# Nanobody binder to the Arm DNA-binding domain-containing protein from Hymenobacter

Target, Arm DNA-binding domain-containing protein: MVTQFVLRTDKKDSVGRCPVHLVVYFDGVRLKCATGEKCKPADWNASRQEFRKSYPLPDDANALLARLTNDALAWWRKLRAEGEAPTVAGLRVALRPASVPEAVVVE

Starting binder, a nanobody numbered sequentially along the chain shown: QVQLVESGGGLVQSGDSLRLSCTASGRISDLDQIGWYRQAPGKRRELVADIIRGKGPFYADSVKGRFTISRDNTKDTVYLQMNSLKPEDTAVYYCNAFSLRTRKEYWGKGTQVTVSS

Predicted structure:
Amino acid sequence: MVTQFVLRTDKKDSVGRCPVHLVVYFDGVRLKCATGEKCKPADWNASRQEFRKSYPLPDDANALLARLTNDALAWWRKLRAEGEAPTVAGLRVALRPASVPEAVVVE
Amino acid sequence: QVQLVESGGGLVQSGDSLRLSCTASGRISDLDQIGWYRQAPGKRRELVADIIRGKGPFYADSVKGRFTISRDNTKDTVYLQMNSLKPEDTAVYYCNAFSLRTRKEYWGKGTQVTVSS
């Protein structure tokens, strides 16, 4: 599994902010997941895949991006270590667990 | 495009050490992820250890503290040092890699490791 962050300039809002998406590659598929972050293009460093110092609280925002990468990798590695096949639905749950009861595992 | 060849498997006794090697036909530094899986008879293939570009190594809980993954970019080779081997480590060990550039996953043919009690 490999991850990248992409600024979605094609999804600009009314004040010129573009969403940042996490792109995940695994098992021959390419998945785009919302990070919940958005910025103007001038605040984004595409080559470093991070927010520039011109972005509000850039260290906290870049720490969020690093956490999302680490969560996706940890989820992938856990499943692969258990011999399980990762899925798109599973990745979405792993990155956004708040609304889904994680204790509901029906065998 | 990328061929992975494992070597160093064999029959050993419980408590022994063994070092597996995986040589890539291309530059190993061009791979974004490389590591080792294993498959015991009647079981699913499982991740043992891997290295991802720009990050430290990962180990499955069952091998943590006993196995060490490393790589030598000058030899295009990744190693798995296996210490304190147990009968439960008996499996075919596969080298595995992923390239972002090609968006492909690559597998070796595997090498047998058998640990007798």
């Amino acid at each position: 599994m490999v991850t990248q962050f992409v600024l979605r300039t094609d999804k600009k809002d009314s004040v010129g902010r573009c969403p940042v998406h996490l792109v995940v590659y695994f098992d021959g598929v390419r998945l785009k997941c919302a990070t919940g972050e958005k910025c103007k293009p001038a605040d984004w460093n595409a080559s470093r895949q991070e927010f520039r110092k011109s972005y509000p609280l850039p260290d906290d925002a870049n720490a969020l991006l690093a956490r999302l990468t680490n969560d996706a990798l940890a989820w992938w590695r856990k499943l692969r270590a258990e011999g399980e096949a990762p899925t798109v639905a599973g990745l979405r749950v792993a990155l956004r667990p708040a609304s889904v009861p994680e204790a509901v595992v029906v065998e | 495009q990328v061929q992975l060849v494992e070597s160093g498997g064999g029959l050993v006794q419980s408590g022994d050490s063994l070092r597996l090697s995986c040589t890539a036909s291309g530059r190993i530094s061009d791979l974004d992820q490389i590591g080792w899986y294993r498959q015991a008879p009647g079981k699913r293939r499982e991740l043992v250890a891997d290295i991802i570009r720009g990050k430290g190594p990962f180990y499955a809980d069952s091998v943590k503290g006993r196995f060490t993954i490393s790589r030598d970019n000058t030899k295009d080779t990744v190693y798995l040092q296996m210490n304190s081997l147990k009968p439960e480590d008996t499996a075919v060990y596969y080298c595995n890699a992923f390239s972002l550039r090609t968006r492909k996953e690559y597998w070796g043919k595997g090498t047998q490791v058998t640990v007798s009690s």

Every structure and every binding outcome on this page was computed; none was measured.

## CDR2 on the R77 helix and CDR3 on the Y25 strand

Step 1 combined three replacements, K55S, F58E and R103S. Carrying them, the binder was predicted to form an interaction with the target far weaker than that of the parent sequence, here the starting binder. K55 and F58 sit in CDR2, where K55 lay against the target's L73 and F58 against its R77. R103, in CDR3, lay over the target's Y25 but close to R30, another positive charge. The modelled complex had no dependable arrangement after the change, so the new contacts can't be read. All three replacements brought in smaller or more polar side chains, which probably gave up packing, but the step can't say which one mattered most. The parent sequence stayed as it was.

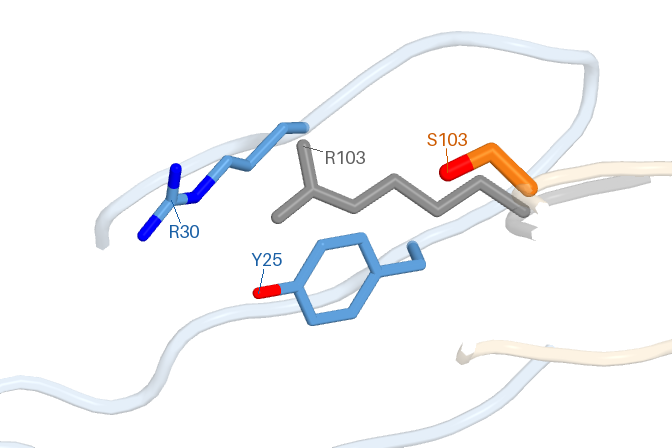
Close-up of R103S near the target's Y25 and R30, laid onto the parent pose, with the old side chain in gray, the new one in orange and the target's residues in blue. Here and below, any dashes link polar atoms that lie close in one sampled model; the text counts only contacts that most of the models share.

Step 2 tried R103W alone. In simulations of the complex with the target, the R103W variant bound far less favorably than the parent sequence. In the parent, the binder's R103 rested on the target's Y25 while sitting near the like-charged R30. Tryptophan removes that positive charge and offers a broad aromatic surface, so on simple chemistry it might have suited this spot. The model nevertheless found no trustworthy placement for the variant, and the known contacts don't explain why. R103 was kept.

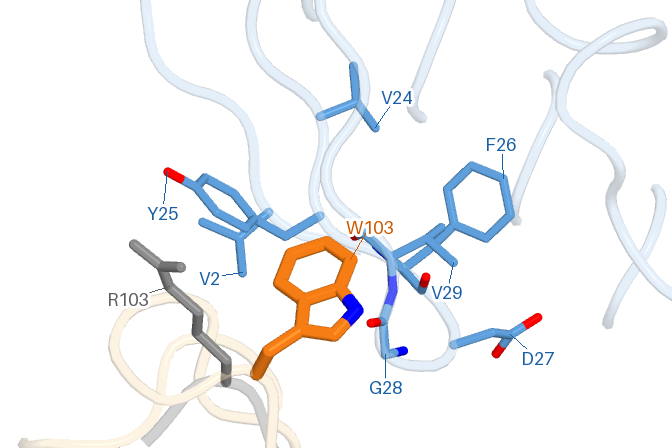
Close-up of R103W, laid onto the parent pose, with the target's Y25, G28 and neighboring residues.

Step 3 was a single replacement in CDR2, D50N. Now, when it came to D50N, binding to the target was predicted to get much worse. The binder's D50 formed a salt bridge with R77 on a target helix. Asparagine is close to aspartate in size but carries no charge, so it can't form that salt bridge. The likely reason for the loss is therefore the missing negative charge, although the variant's own pose was too uncertain to show what replaced the contact. D50 remained in the parent sequence.

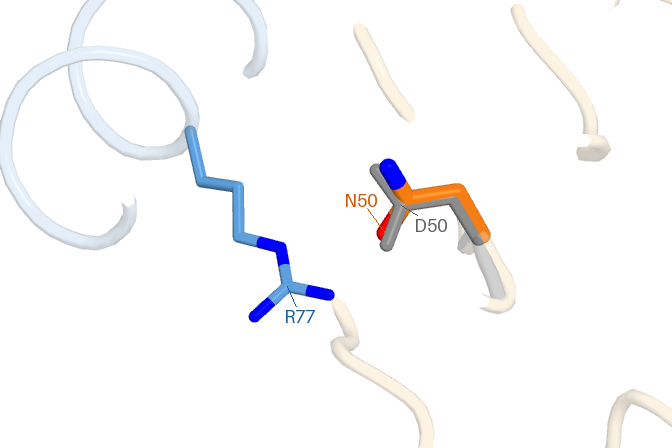
Close-up of D50N beside the target's R77, laid onto the parent pose.

Step 4 joined D50N to I52E and F98W. If these three were made together, binding of this binder to the target would probably be badly compromised. D50 again gave up its salt bridge with R77. I52, also in CDR2, had packed against the target's L73, and F98, in CDR3, against V2 and Y25. Putting a charged glutamate next to the nonpolar L73 looks unfavorable, but D50N was already predicted to be very damaging by itself. The separate effects of I52E and F98W therefore remain unknown, and no reliable pose emerged to help. None of the three was carried forward.

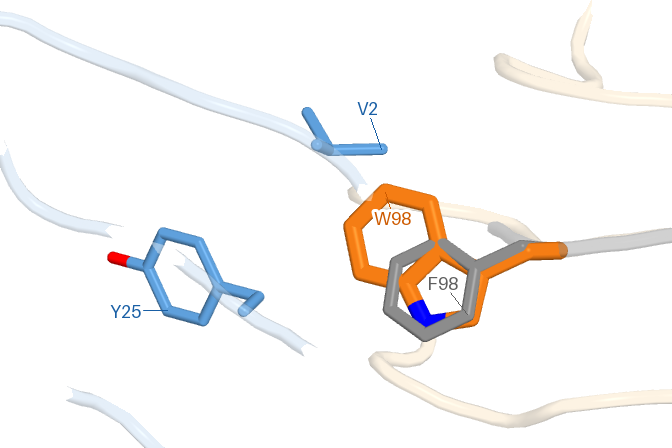
Close-up of F98W with the target's V2 and Y25, laid onto the parent pose.

Step 5 made K55V, F58Y and F98Q together. Carrying them, the binder was predicted to form a far weaker interaction with the target than the parent sequence did. K55 had lain along L73, F58 on R77, and F98 on V2 and Y25. Valine is shorter than lysine, tyrosine adds a hydroxyl to the phenylalanine ring, and glutamine replaces an aromatic ring with a polar chain. The loss of F98's nonpolar surface beside V2 may have contributed, but the three effects can't be separated, and the model settled on no clear arrangement. The parent sequence was unchanged.

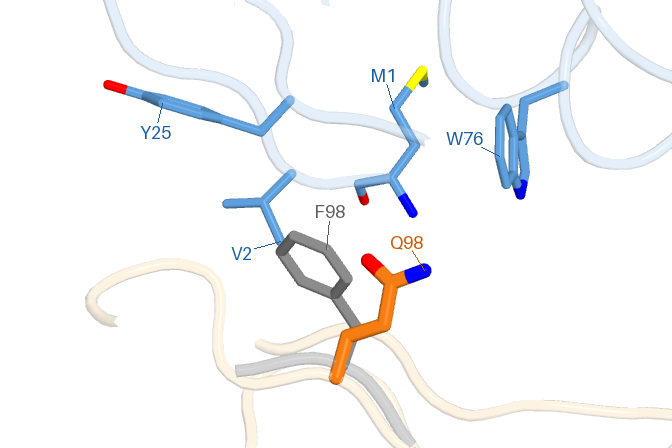
Close-up of F98Q near the target's M1, V2, Y25 and W76, laid onto the parent pose.

Step 6 tested F58L by itself. In simulations of the complex with the target, the F58L variant bound much less favorably than the parent sequence. The binder's F58 had packed on the target's R77. Leucine is also nonpolar, but it is smaller and has no aromatic ring. That suggests a greasy side chain alone was not enough here and that the flat ring against arginine was worth keeping. The variant's contacts could not be read with any confidence. F58 stayed.

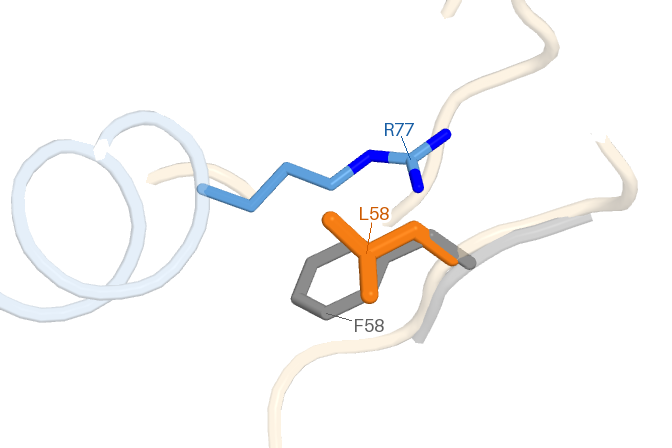
Close-up of F58L beside the target's R77, laid onto the parent pose.

## CDR1 beside V2

Step 7 turned to CDR1 with D32P. Now, when it came to D32P, binding to the target was predicted to get better. The binder's D32 had been only at the margin of the interface, with slight contact to the target's V2. In the variant, P32 packed against V2. A plausible reason is polarity: proline is nonpolar, like valine, whereas aspartate brings a charge that valine can't answer. D32P was carried forward, so P32 became part of the parent sequence.

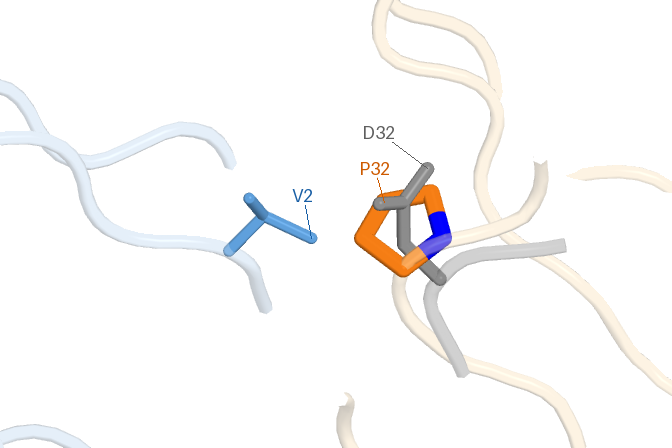
Close-up of D32P beside the target's V2.

## CDR2 near L73 and R77, and CDR3 near D27

Step 8 combined I52T and G56D in CDR2 with E105Y in CDR3. If these three were made, binding of this binder to the target would probably be improved. At position 52, threonine still packed on the target's L73. G56 had hardly met R77, while the backbone of D56 hydrogen-bonded to it; the acid side chain did not make that bond.

The largest change in contacts was at position 105. E105 had formed a salt bridge with R80 but sat near D27, a like charge. Y105 lost the salt bridge, packed on F26, D27 and W76, and used its side chain to hydrogen-bond to the backbone of M1. Elsewhere, F58 gained contact with A81, and Y37 lost a hydrogen bond to R80. Relief from the repulsion near D27 may have helped, but the gain belongs to the three replacements as a group. All were carried forward.

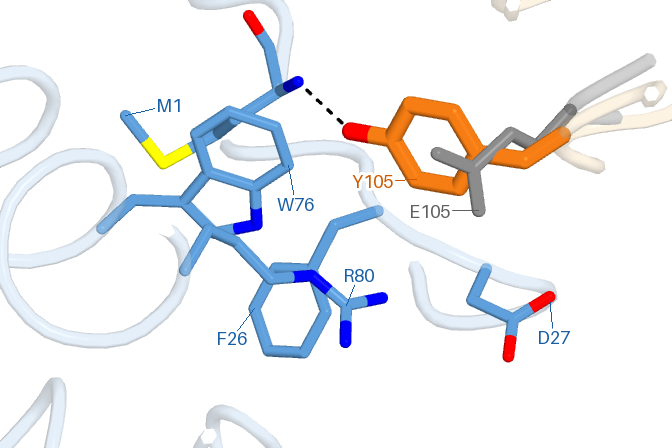
Close-up of E105Y with the target's M1, F26, D27, W76 and R80.

Step 9 replaced the new tyrosine, Y105L. Carrying Y105L, the binder was predicted to form an interaction with the target far weaker than that of the parent sequence. Y105 had combined a hydrogen bond to the backbone of M1 with packing on F26, D27 and W76. Leucine's side chain can't hydrogen-bond and has no ring, which probably accounts for at least part of the loss. The model offered no firm pose from which to judge any new contacts. Y105 was retained.

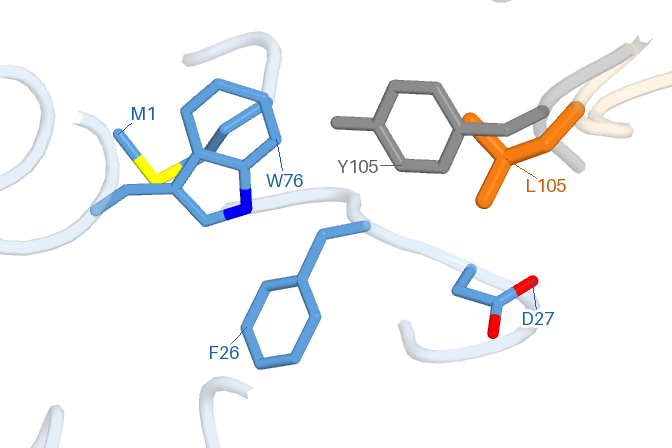
Close-up of Y105L near the target's M1, F26, D27 and W76, laid onto the parent pose.

Step 10 brought together D50Y, D56E and R103K. In simulations of the complex with the target, this variant bound far less favorably than the parent sequence. D50 had its salt bridge with R77, D56 its backbone hydrogen bond to the same residue, and R103 its packing on Y25 and R30. D50Y removed the negative charge facing R77, a likely contributor given what D50N was predicted to do alone. D56E and R103K both kept their charge, and their own effects can't be told apart. With the modelled arrangement unclear, the parent sequence stood.

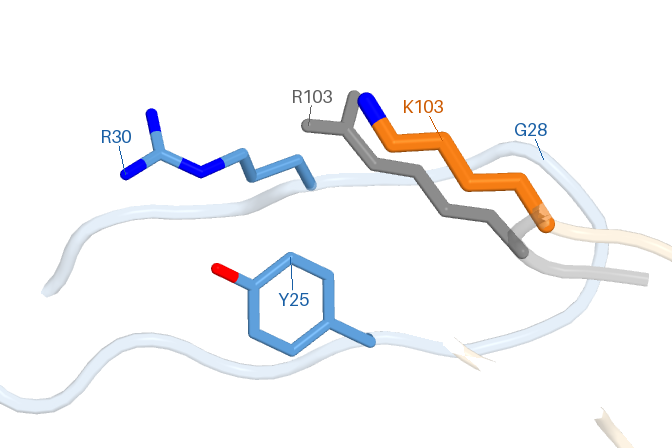
Close-up of R103K with the target's Y25, G28 and R30, laid onto the parent pose.

## Position 58 between R77 and A81

Step 11 tried F58Y alone. Now, when it came to F58Y, binding to the target was predicted to get worse, though not drastically. F58 had packed on the target's R77 and A81, and Y58 did the same. Two hydrogen bonds even appeared nearby, from T52 to R77 and from K55 to T69. These contacts don't explain the predicted loss. Tyrosine keeps the ring and adds only a hydroxyl, so that polar group may have been slightly out of place. F58 was kept.

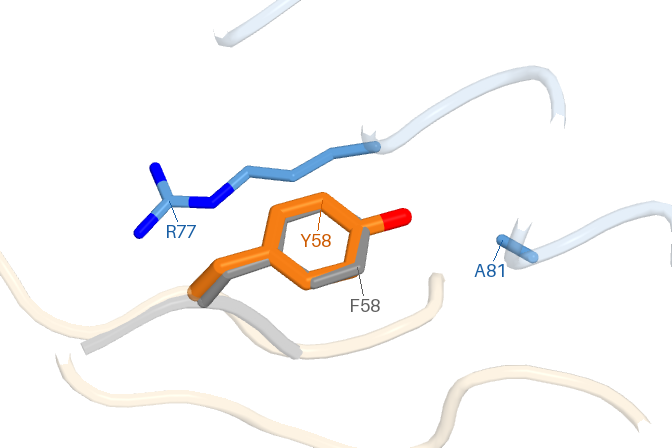
Close-up of F58Y against the target's R77 and A81.

## CDR3 from D27 to R30, with CDR2 alongside

Step 12 was Y105D. If Y105D were made, binding of this binder to the target would probably be compromised, by a plain margin rather than a large one. Y105 had bonded to the backbone of M1 and packed on F26, D27 and W76. D105 kept only the contact with D27, where two negative charges now sat close together. L100, elsewhere in CDR3, also lost its packing on Y25. Charge repulsion and the smaller side chain are the likely reasons. The tyrosine remained.

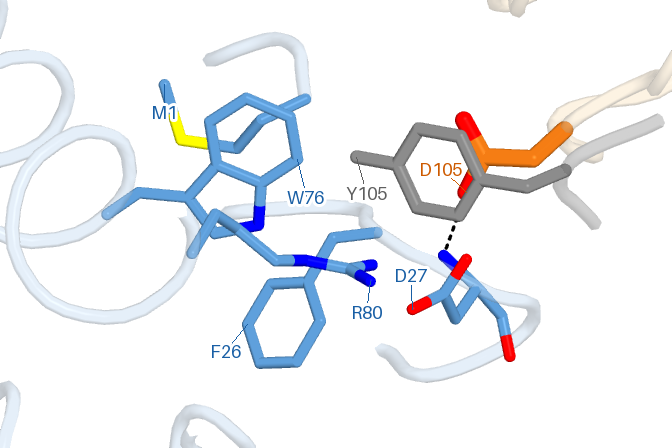
Close-up of Y105D with the target's M1, F26, D27, W76 and R80.

Step 13 returned to R103W, now on a parent sequence carrying P32, T52, D56 and Y105. Carrying R103W, the binder was predicted to form a stronger interaction with the target than the parent sequence did. R103 had packed on Y25 and R30 despite the like charge of R30. W103 held both contacts without that charge, and its backbone paired with the backbone of G28. K55 also gained a hydrogen bond to T69, and L100 gained packing on V2. Losing the repulsion near R30 is a reasonable explanation, but it can't be the whole story, since the same replacement was predicted to be very harmful on the starting binder. Which of the earlier changes made the difference is not known. R103W was carried forward.

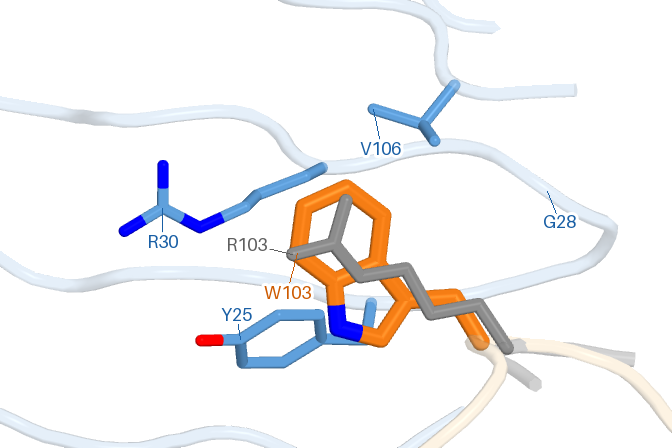
Close-up of R103W with the target's Y25, G28, R30 and V106.

Step 14 joined T52I, F98Q and W103F. In simulations of the complex with the target, this variant bound far less favorably than the parent sequence. I52 still packed on L73. Q98 gained side-chain hydrogen bonds to the backbones of M1 and V2, but gave up F98's contacts with Y25 and F26. F103 still touched Y25 and reached V2, yet lost R30 and the backbone pairing with G28. Q33, K55 and L100 each lost a contact as well. Less aromatic surface around Y25 is a probable factor, though the shares of the three replacements stay unresolved. The parent sequence did not change.

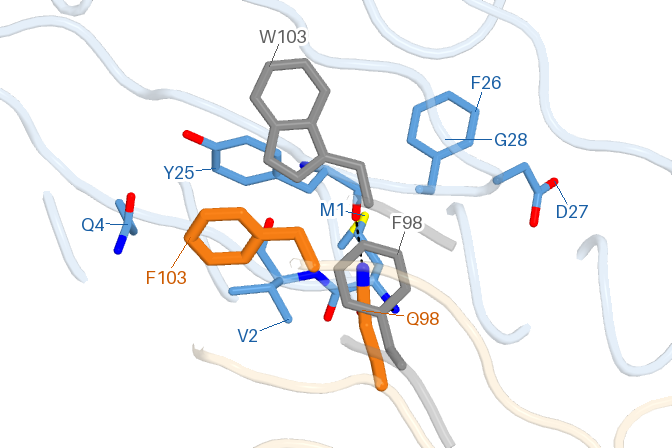
Close-up of W103F and F98Q around the target's V2, Y25, F26 and G28.

Step 15 went back to CDR2 with F58Q. Now, when it came to F58Q, binding to the target was predicted to get much worse. F58 had packed on R77 and A81. Glutamine is polar and has no ring, so it probably can't replace that nonpolar, aromatic surface. The variant's pose was too uncertain to show where Q58 went. F58 was kept once more.

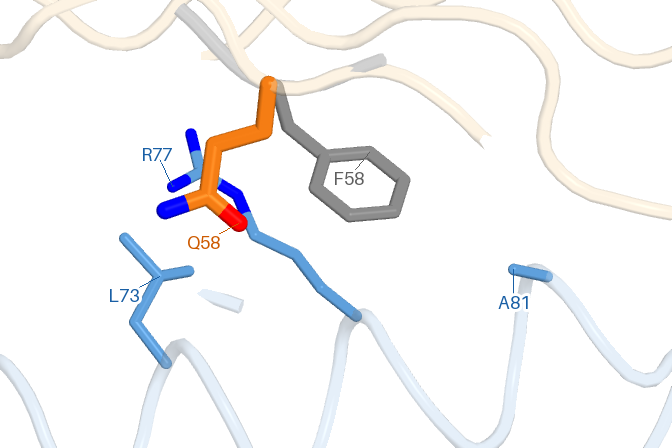
Close-up of F58Q near the target's L73, R77 and A81, laid onto the parent pose.

Step 16 was Y105W. If Y105W were made, binding of this binder to the target would probably be severely compromised. Y105 had hydrogen-bonded to the backbone of M1 and packed on D27 and W76. W105 packed on M1 and V2 instead, without that bond. F98 lost its contact with Y25, and L100 lost both V2 and Y25. Tryptophan is aromatic but bulkier, and its size may have disturbed the neighboring contacts. Y105 stayed in place.

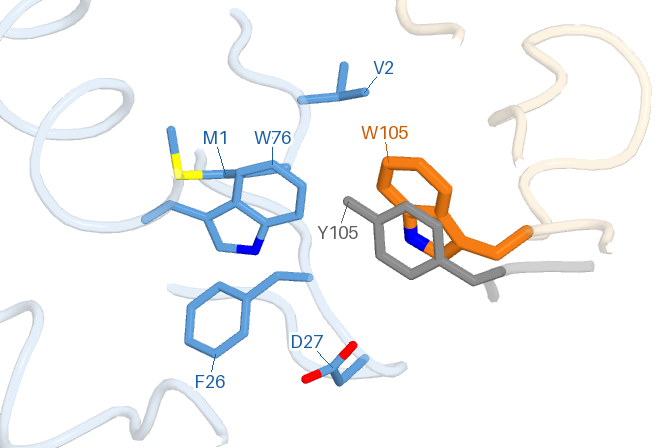
Close-up of Y105W with the target's M1, V2, F26, D27 and W76.

## The best design overall

The best predicted design was the step 13 sequence, which differs from the starting binder by D32P, I52T, G56D, R103W and E105Y. It was predicted to bind far better than the start, with a confidently modelled interface.

Best binder: QVQLVESGGGLVQSGDSLRLSCTASGRISDLPQIGWYRQAPGKRRELVADITRGKDPFYADSVKGRFTISRDNTKDTVYLQMNSLKPEDTAVYYCNAFSLRTWKYYWGKGTQVTVSS

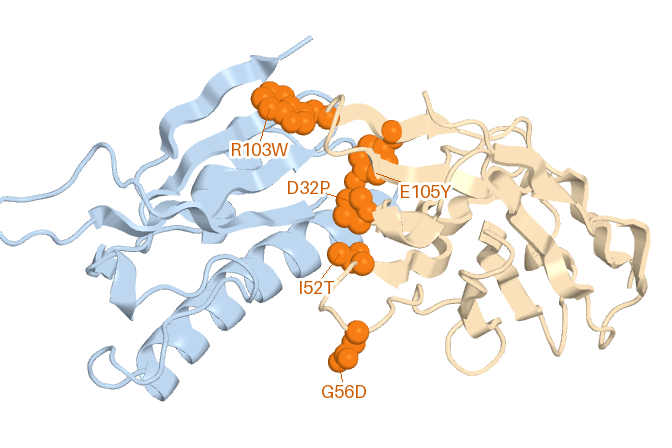
The whole complex of the best design, with the target in pale blue, the binder in pale orange and the side chains that differ from the start as orange spheres.

## What this target wants from a binder

The predictions favor a negative charge at position 50, facing the target's R77: neutral asparagine was predicted to be very harmful even alone. Position 58, over R77 and A81, favors phenylalanine. Tyrosine was the mildest loss there, while leucine and glutamine were far worse.

Position 105 favors tyrosine, which can both bond to the backbone of M1 and pack on D27 and W76. Leucine, aspartate and tryptophan all fell short, so neither a ring nor polarity was enough by itself. An acidic residue near D27 is best avoided.

Beside V2, position 32 favors nonpolar proline over aspartate. At position 103, tryptophan is favored over arginine near Y25 and R30, but only in the later sequence, so it should be tested in context.

Other lessons are less certain. Phenylalanine at 98 is worth keeping for V2, Y25 and F26, though it was only ever replaced along with other residues. The same caution applies to T52, K55 and D56. R44, which pairs with E84, and L47, which packs on R77 and R80, were never varied, so their importance is inferred from contacts alone.